# Nanobody edits against a HigA family protein from Dyella telluris

The target is an addiction module antidote protein of the HigA family from Dyella telluris, and the sequence used may cover only one of its domains. The site of interest is mostly helical, with a few loop residues.

Target sequence: MMLLSIHPQLRIDDDVPLRAPATVLQLDHMIPEALTVAQLARRSGIPAWHLHRLLTGQPLYAEEAFRLAAALHTSPLYWLMLQARHDLEKFRRESMPGGLGVHST

Starting binder, a nanobody (VHH) of 121 residues: QVQLVESGGGLVQAGGSLRLSCAASGFISPLSYLAWYRQAPGKEREWVAAILIKNGITRYADSVKGRFTISRDNAKNTVYLQMNSLKPEDTAVYYCNVHVLTSKYGNENYWGQGTQVTVSA

Residues are numbered sequentially along each chain, without an antibody numbering scheme. All structures and binding outcomes described here are computed rather than measured. Each trial applies one or two edits to the baseline, meaning the best design up to that point.

In the starting model, Y33, W47 and A50 of the binder gather around target I31, and binder Y37 hydrogen bonds to its backbone. Of the three binding loops, CDR1 also reaches target Q26, CDR2 lies across target T23, Q26, L27 and D28, and CDR3 meets target T36, V37, H52 and L55.

## The loops around target L27 and I31

Trial 1 combines Y33H in CDR1 with L101Y in CDR3. Computationally, the binder carrying Y33H/L101Y binds less well than the baseline. Histidine still rests against target I31, although its ring is smaller and more polar than that of tyrosine. Y101 keeps the contact with target L55 and adds target V37, but lacks the backbone hydrogen bond that L101 makes to target H52.

Nearby, binder S32 loses its hydrogen bond to target Q26, while binder L31 gains a backbone bond to that residue and a contact with target T56. Poorer coverage of target I31 may contribute, but the two edits cannot be judged separately. Neither is kept.

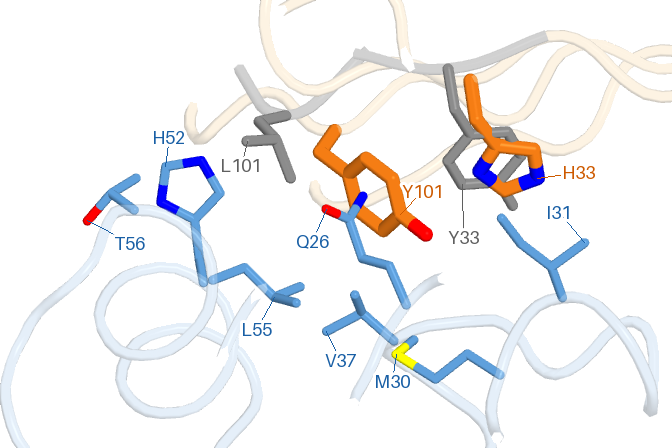
Y33H/L101Y is shown near target Q26, I31, V37, H52 and L55, with old side chains in gray, new ones in orange and target residues in blue. The close-ups each come from a single predicted structure, whose polar contacts are dashed; only those that persist from model to model count as bonds in the text.

Trial 2 makes the CDR2 edit R59W, which likely disfavors complex formation. The original arginine lies against target L27 and forms a salt bridge with target D28, but it also sits near the positive charge of target R19. Tryptophan removes that charge conflict, touches target R19 and L27, and hydrogen bonds to the backbone of the latter.

However, the link to target D28 disappears. Binder L52 also loses target T23 and Q26, and binder I57 loses target L27, suggesting that the bulky ring unsettles the rest of CDR2. The starting design remains the baseline.

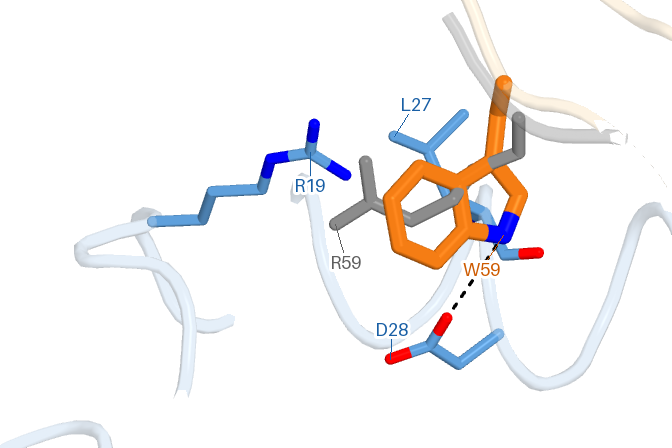
R59W is shown with target R19, L27 and D28.

Trial 3 tests R59N at the same position. In terms of predicted binding, this variant is improved. Asparagine keeps the packing against target L27 and hydrogen bonds both to its backbone and to target D28. Elsewhere, binder N55 gains a hydrogen bond to target T23, and binder I57 reaches target R19. The backbone bond to target H52 passes from binder L101 to T102.

A compact, neutral amide plausibly satisfies the polar groups here without crowding its neighbors or placing a positive charge beside target R19. R59N enters the baseline.

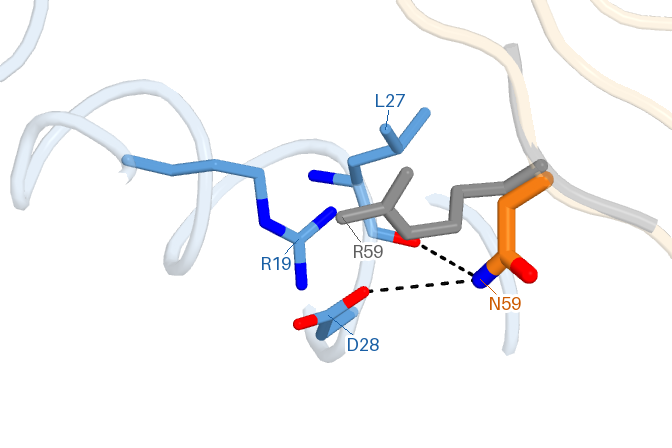
R59N is shown beside target R19, L27 and D28.

Trial 4 introduces Y33I in CDR1, and the modelled interface is likely worse than that of the baseline. Where tyrosine contacts target I31, isoleucine contacts target Q26 and L27 as well. New contacts also appear elsewhere, including one between binder H99 and target I31.

In exchange, binder S32 loses its hydrogen bond to target Q26, binder Y37 leaves target A34, and binder A50 leaves target I31. A branched side chain may seat this surface differently from a flat ring, so touching more residues need not mean a better fit. Y33 is retained.

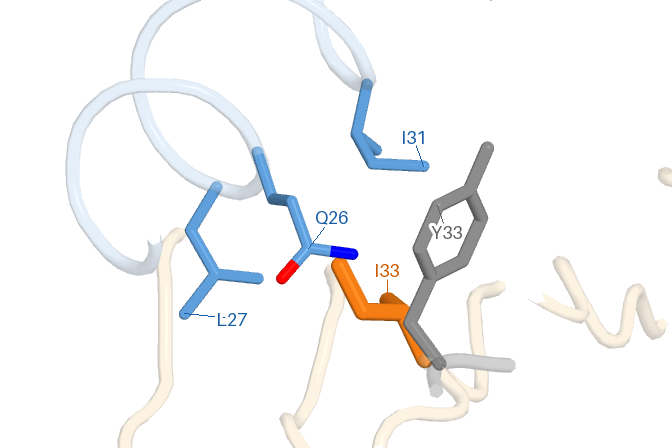
Y33I is shown against target Q26, L27 and I31.

## CDR2 near target R19 and CDR3 near target H52

Trial 5 places I57D in CDR2. In the prediction, the edit leaves the binder about as sticky toward the target as before. Isoleucine lies against target R19 and L27, whereas aspartate forms a salt bridge with target R19 and touches target T23. The backbone of binder T58 also bonds to target R19, and the bond to target H52 returns from binder T102 to L101.

The new charge pair may roughly offset the lost hydrophobic contact and the cost of stripping water from a carboxylate. The baseline does not change.

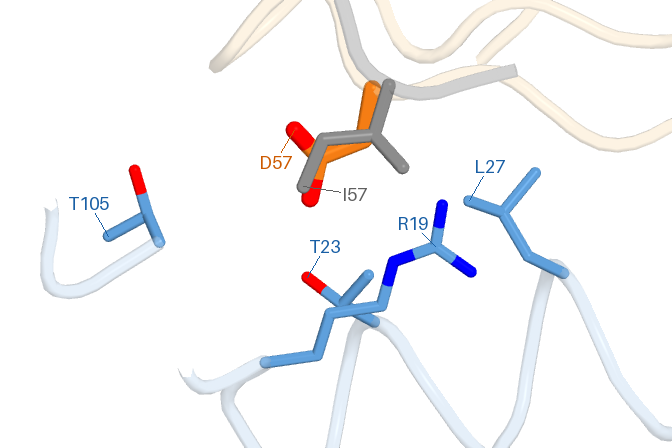
I57D is shown with target R19, T23 and L27.

Trial 6 makes the CDR3 edit G106S, which seems to help predicted binding. Neither glycine nor serine holds a persistent contact with the target, so the contacts do not explain the result. Serine allows fewer backbone conformations and might steady the loop, but this is conjecture. G106S joins R59N in the baseline.

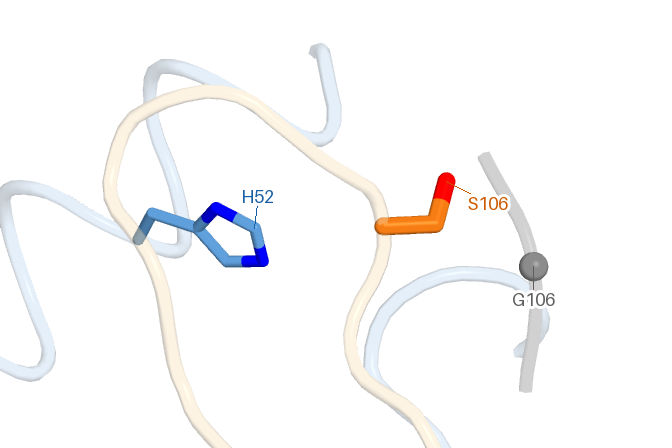
G106S is shown near target H52, with the old binder laid onto the new pose.

Trial 7 pairs two CDR2 edits, L52I/I57D. The resulting binder is computed to bind more favorably than the baseline. I52 keeps the contacts that leucine has with target Q26 and L27 but gives up target T23. At binder position 57, isoleucine touches target T23 and L27 in this baseline. Aspartate instead lies against target T23 and R19 and forms a salt bridge with the arginine, which also bonds to the backbone of binder T58.

I57D alone makes little difference on the earlier baseline, which hints that I52 matters or that the edits cooperate. L52I is not tested alone, so the gain belongs to the pair. Both edits are carried forward.

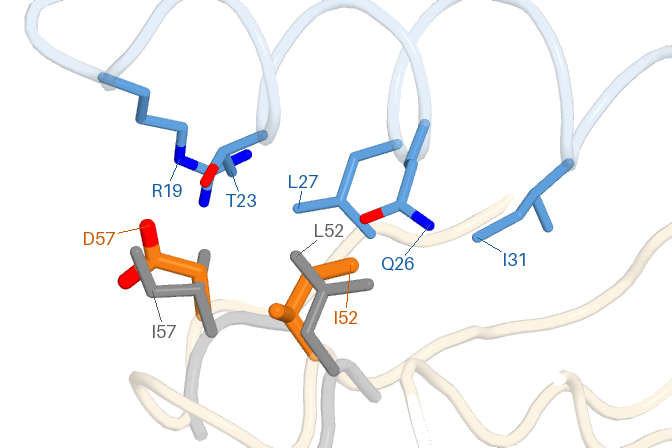
L52I/I57D is shown with target R19, T23, Q26, L27 and I31.

Trial 8 introduces S103N in CDR3, which likely leaves complex formation unaffected. Serine has no lasting contact with the target, and the longer asparagine only grazes target H52. A polar side chain at this margin probably stays largely in water in either case. The edit is not adopted.

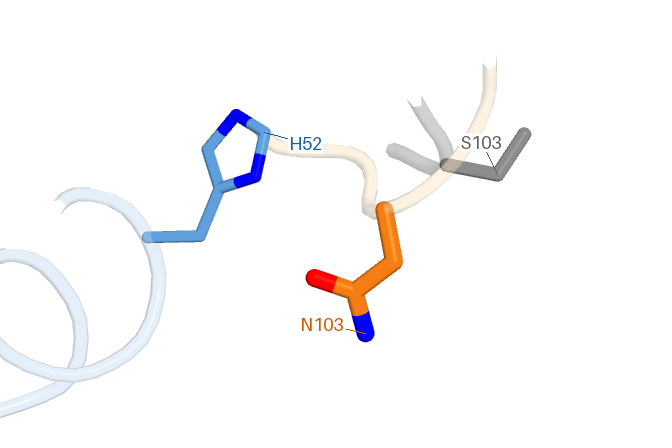
S103N is shown beside target H52.

## Side chains facing target R19 through I31

Trial 9 combines A35L in CDR1 with H99I in CDR3. As far as predicted binding goes, the A35L/H99I variant is severely impaired. In the baseline, A35 makes only glancing contact with target I31, as does H99 with target Q26 and V37. The edited binder cannot be placed reliably on the target, so its contacts are unknown.

Leucine may overfill the space available to alanine, or the histidine may be needed to support the binding surface. The trial does not distinguish these possibilities, and both edits are discarded.

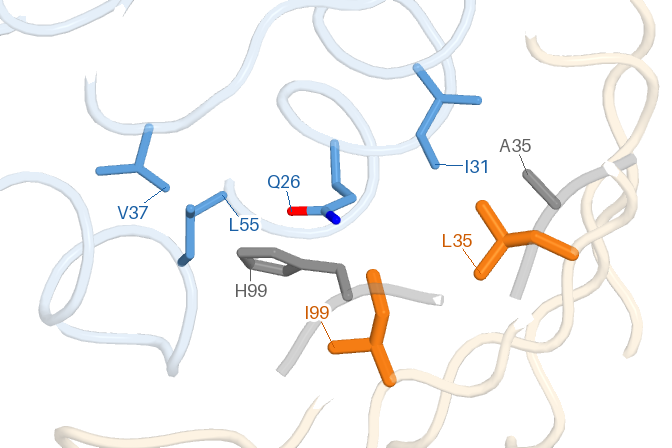
A35L/H99I is shown with target Q26, I31, V37 and L55.

Trial 10 tests I52M in CDR2, giving a modelled interface that is likely far worse than the baseline's. Both side chains lie against target Q26 and L27, so the contacts offer no explanation for the size of the loss. Leucine and isoleucine are both accommodated here, and their compact, branched shapes may fit better than the longer, more flexible methionine. I52 stays.

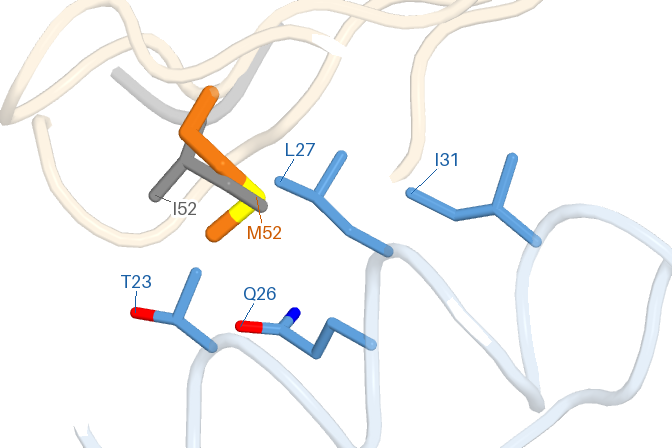
I52M is shown among target T23, Q26, L27 and I31.

Trial 11 lengthens the acidic side chain in CDR2 with D57E. The edit is expected to make the binder neither more nor less sticky toward the target. Like aspartate, glutamate touches target R19 and T23 and forms a salt bridge with the arginine. That long target side chain can probably adjust to an extra methylene group in its partner. The baseline keeps D57.

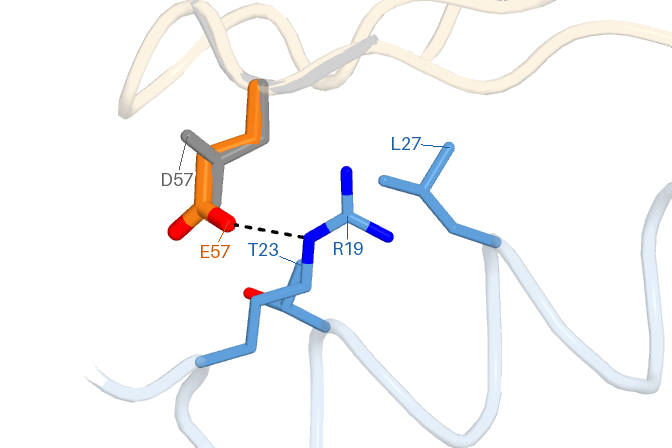
D57E is shown with target R19, T23 and L27.

## CDR1 and CDR2 along target Q26 to I31

Trial 12 makes the CDR1 edit S32P, which appears to hurt predicted binding. Serine hydrogen bonds to target Q26, whereas proline, with neither a hydroxyl nor a backbone NH, only brushes it. In CDR3, binder E108 loses its hydrogen bond and packing with target H52, while binder H99 gains a contact with target T36. The missing bonds and the backbone constraint of proline are plausible causes. The edit is dropped.

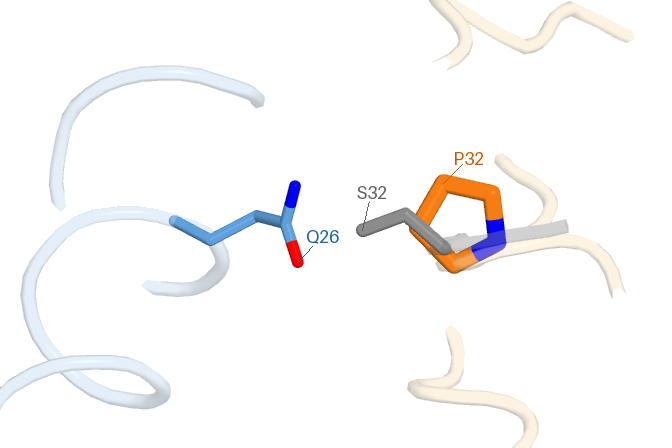
S32P is shown next to target Q26.

Trial 13 enlarges the neighboring aromatic residue with Y33W. In the computation, this binder compares unfavorably with the baseline. Y33 now contacts target Q26 and I31, and tryptophan keeps both while adding target M30. No lost contact accounts for the outcome. The larger ring may sit less comfortably, or the tyrosine hydroxyl may have a role that the contacts do not reveal. The baseline is unchanged.

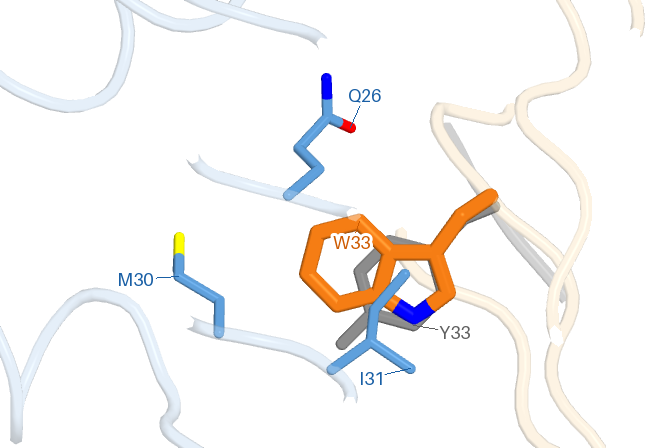
Y33W is shown against target Q26, M30 and I31.

Trial 14 combines Y33H in CDR1 with T58V in CDR2. Y33H/T58V is predicted to strongly disfavor complex formation. Histidine keeps target I31 but loses target Q26, and binder E108 again separates from target H52. V58 preserves the hydrogen bond to target R19, which uses the binder backbone and so does not require the threonine hydroxyl.

The contact changes point toward position 33, in keeping with trial 1, but Y33H is paired with another edit both times and a cost from valine cannot be excluded. Neither edit is retained.

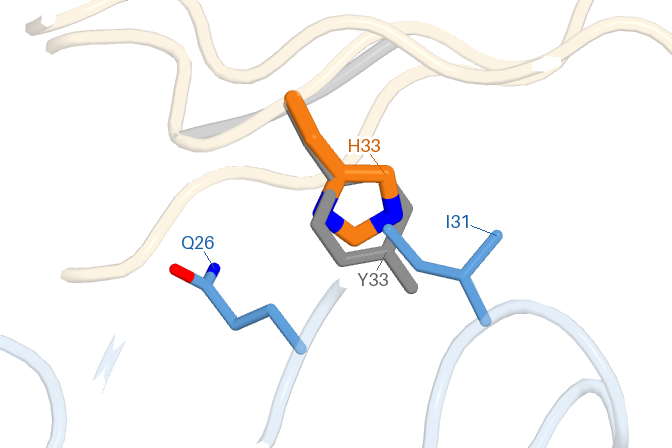
Y33H is shown with target Q26 and I31.

Trial 15 applies N59R/S103N, restoring the original CDR2 arginine alongside a CDR3 edit. Predicted binding is essentially unchanged. Like asparagine, R59 lies against target L27 and hydrogen bonds to its backbone, and it replaces the hydrogen bond to target D28 with a salt bridge. N103 again only skims target H52, which gains a bond to the backbone of binder T102.

Unlike in the starting design, this arginine makes the backbone bond and shows no close charge conflict with target R19. The advantage of asparagine in trial 3 may therefore depend on its surroundings, which now include the acidic binder D57, although a contribution from S103N is possible. The baseline stays as it is.

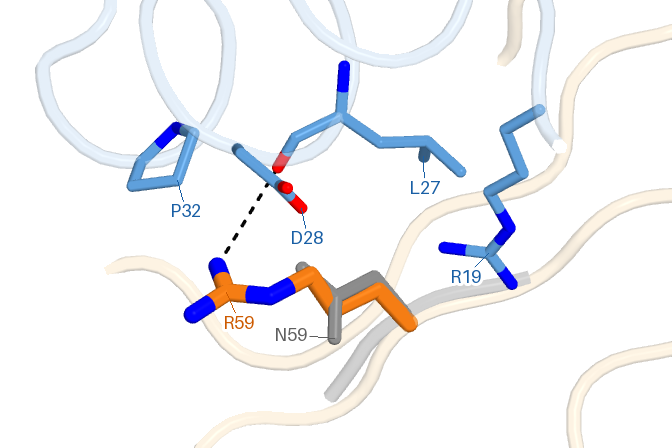
N59R is shown with target R19, L27, D28 and P32.

Trial 16 introduces Y33M in CDR1, and the computed interface is likely much poorer than that of the baseline. Methionine touches target Q26 and I31, as tyrosine does, but binder Y37 loses target A34 and binder E108 loses target H52. New contacts from binder L31, I52 and Y105 to target T56, T23 and W49, respectively, do not compensate. These scattered changes suggest that the tyrosine ring helps position the whole binder in a way that a flexible chain does not. The edit is not kept.

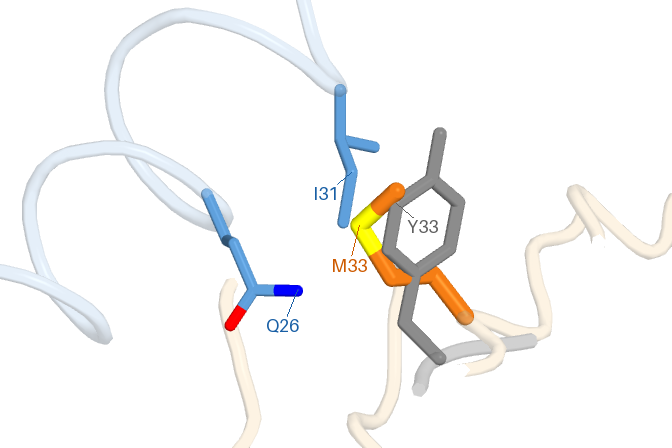
Y33M is shown beside target Q26 and I31.

## The interface as a whole

The best design carries L52I/I57D/R59N/G106S. It is predicted to bind far better than the starting nanobody, and its interface is modelled with confidence.

Final sequence: QVQLVESGGGLVQAGGSLRLSCAASGFISPLSYLAWYRQAPGKEREWVAAIIIKNGDTNYADSVKGRFTISRDNAKNTVYLQMNSLKPEDTAVYYCNVHVLTSKYSNENYWGQGTQVTVSA

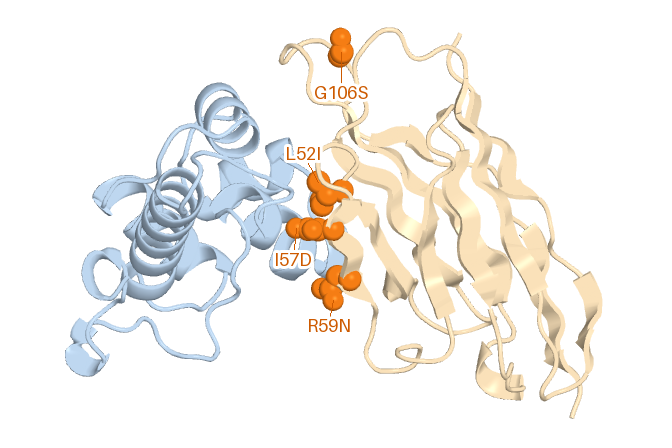
The whole final complex is shown with the target in pale blue, the binder in pale orange and the side chains of L52I/I57D/R59N/G106S as orange spheres.

The predictions favor a binder that surrounds target I31 with Y33, Y37, W47 and A50, and that offers target Q26 a hydrogen bond from S32. Tyrosine is preferred at binder position 33 over isoleucine, tryptophan and especially methionine, and both variants containing histidine there also fare worse.

In CDR2, the favored combination is a branched hydrophobic residue at position 52 against target Q26 and L27, with either aspartate or glutamate at position 57 facing target R19. Binder N55 and the T58 backbone add hydrogen bonds to target T23 and R19. Position 59 does best with a polar side chain that engages both target D28 and the backbone of target L27, as asparagine does and arginine can in the edited loop. In CDR3, L101 covers target H52, L55 and T56, E108 hydrogen bonds to target H52, and serine is preferred over glycine at position 106 despite making no steady contact.

The predictions argue against proline at binder position 32, methionine at 52, tryptophan at 59 and the A35L/H99I pair. They generally favor preserving the existing fit around target Q26, L27 and I31 over adding bulk to reach more of the surface.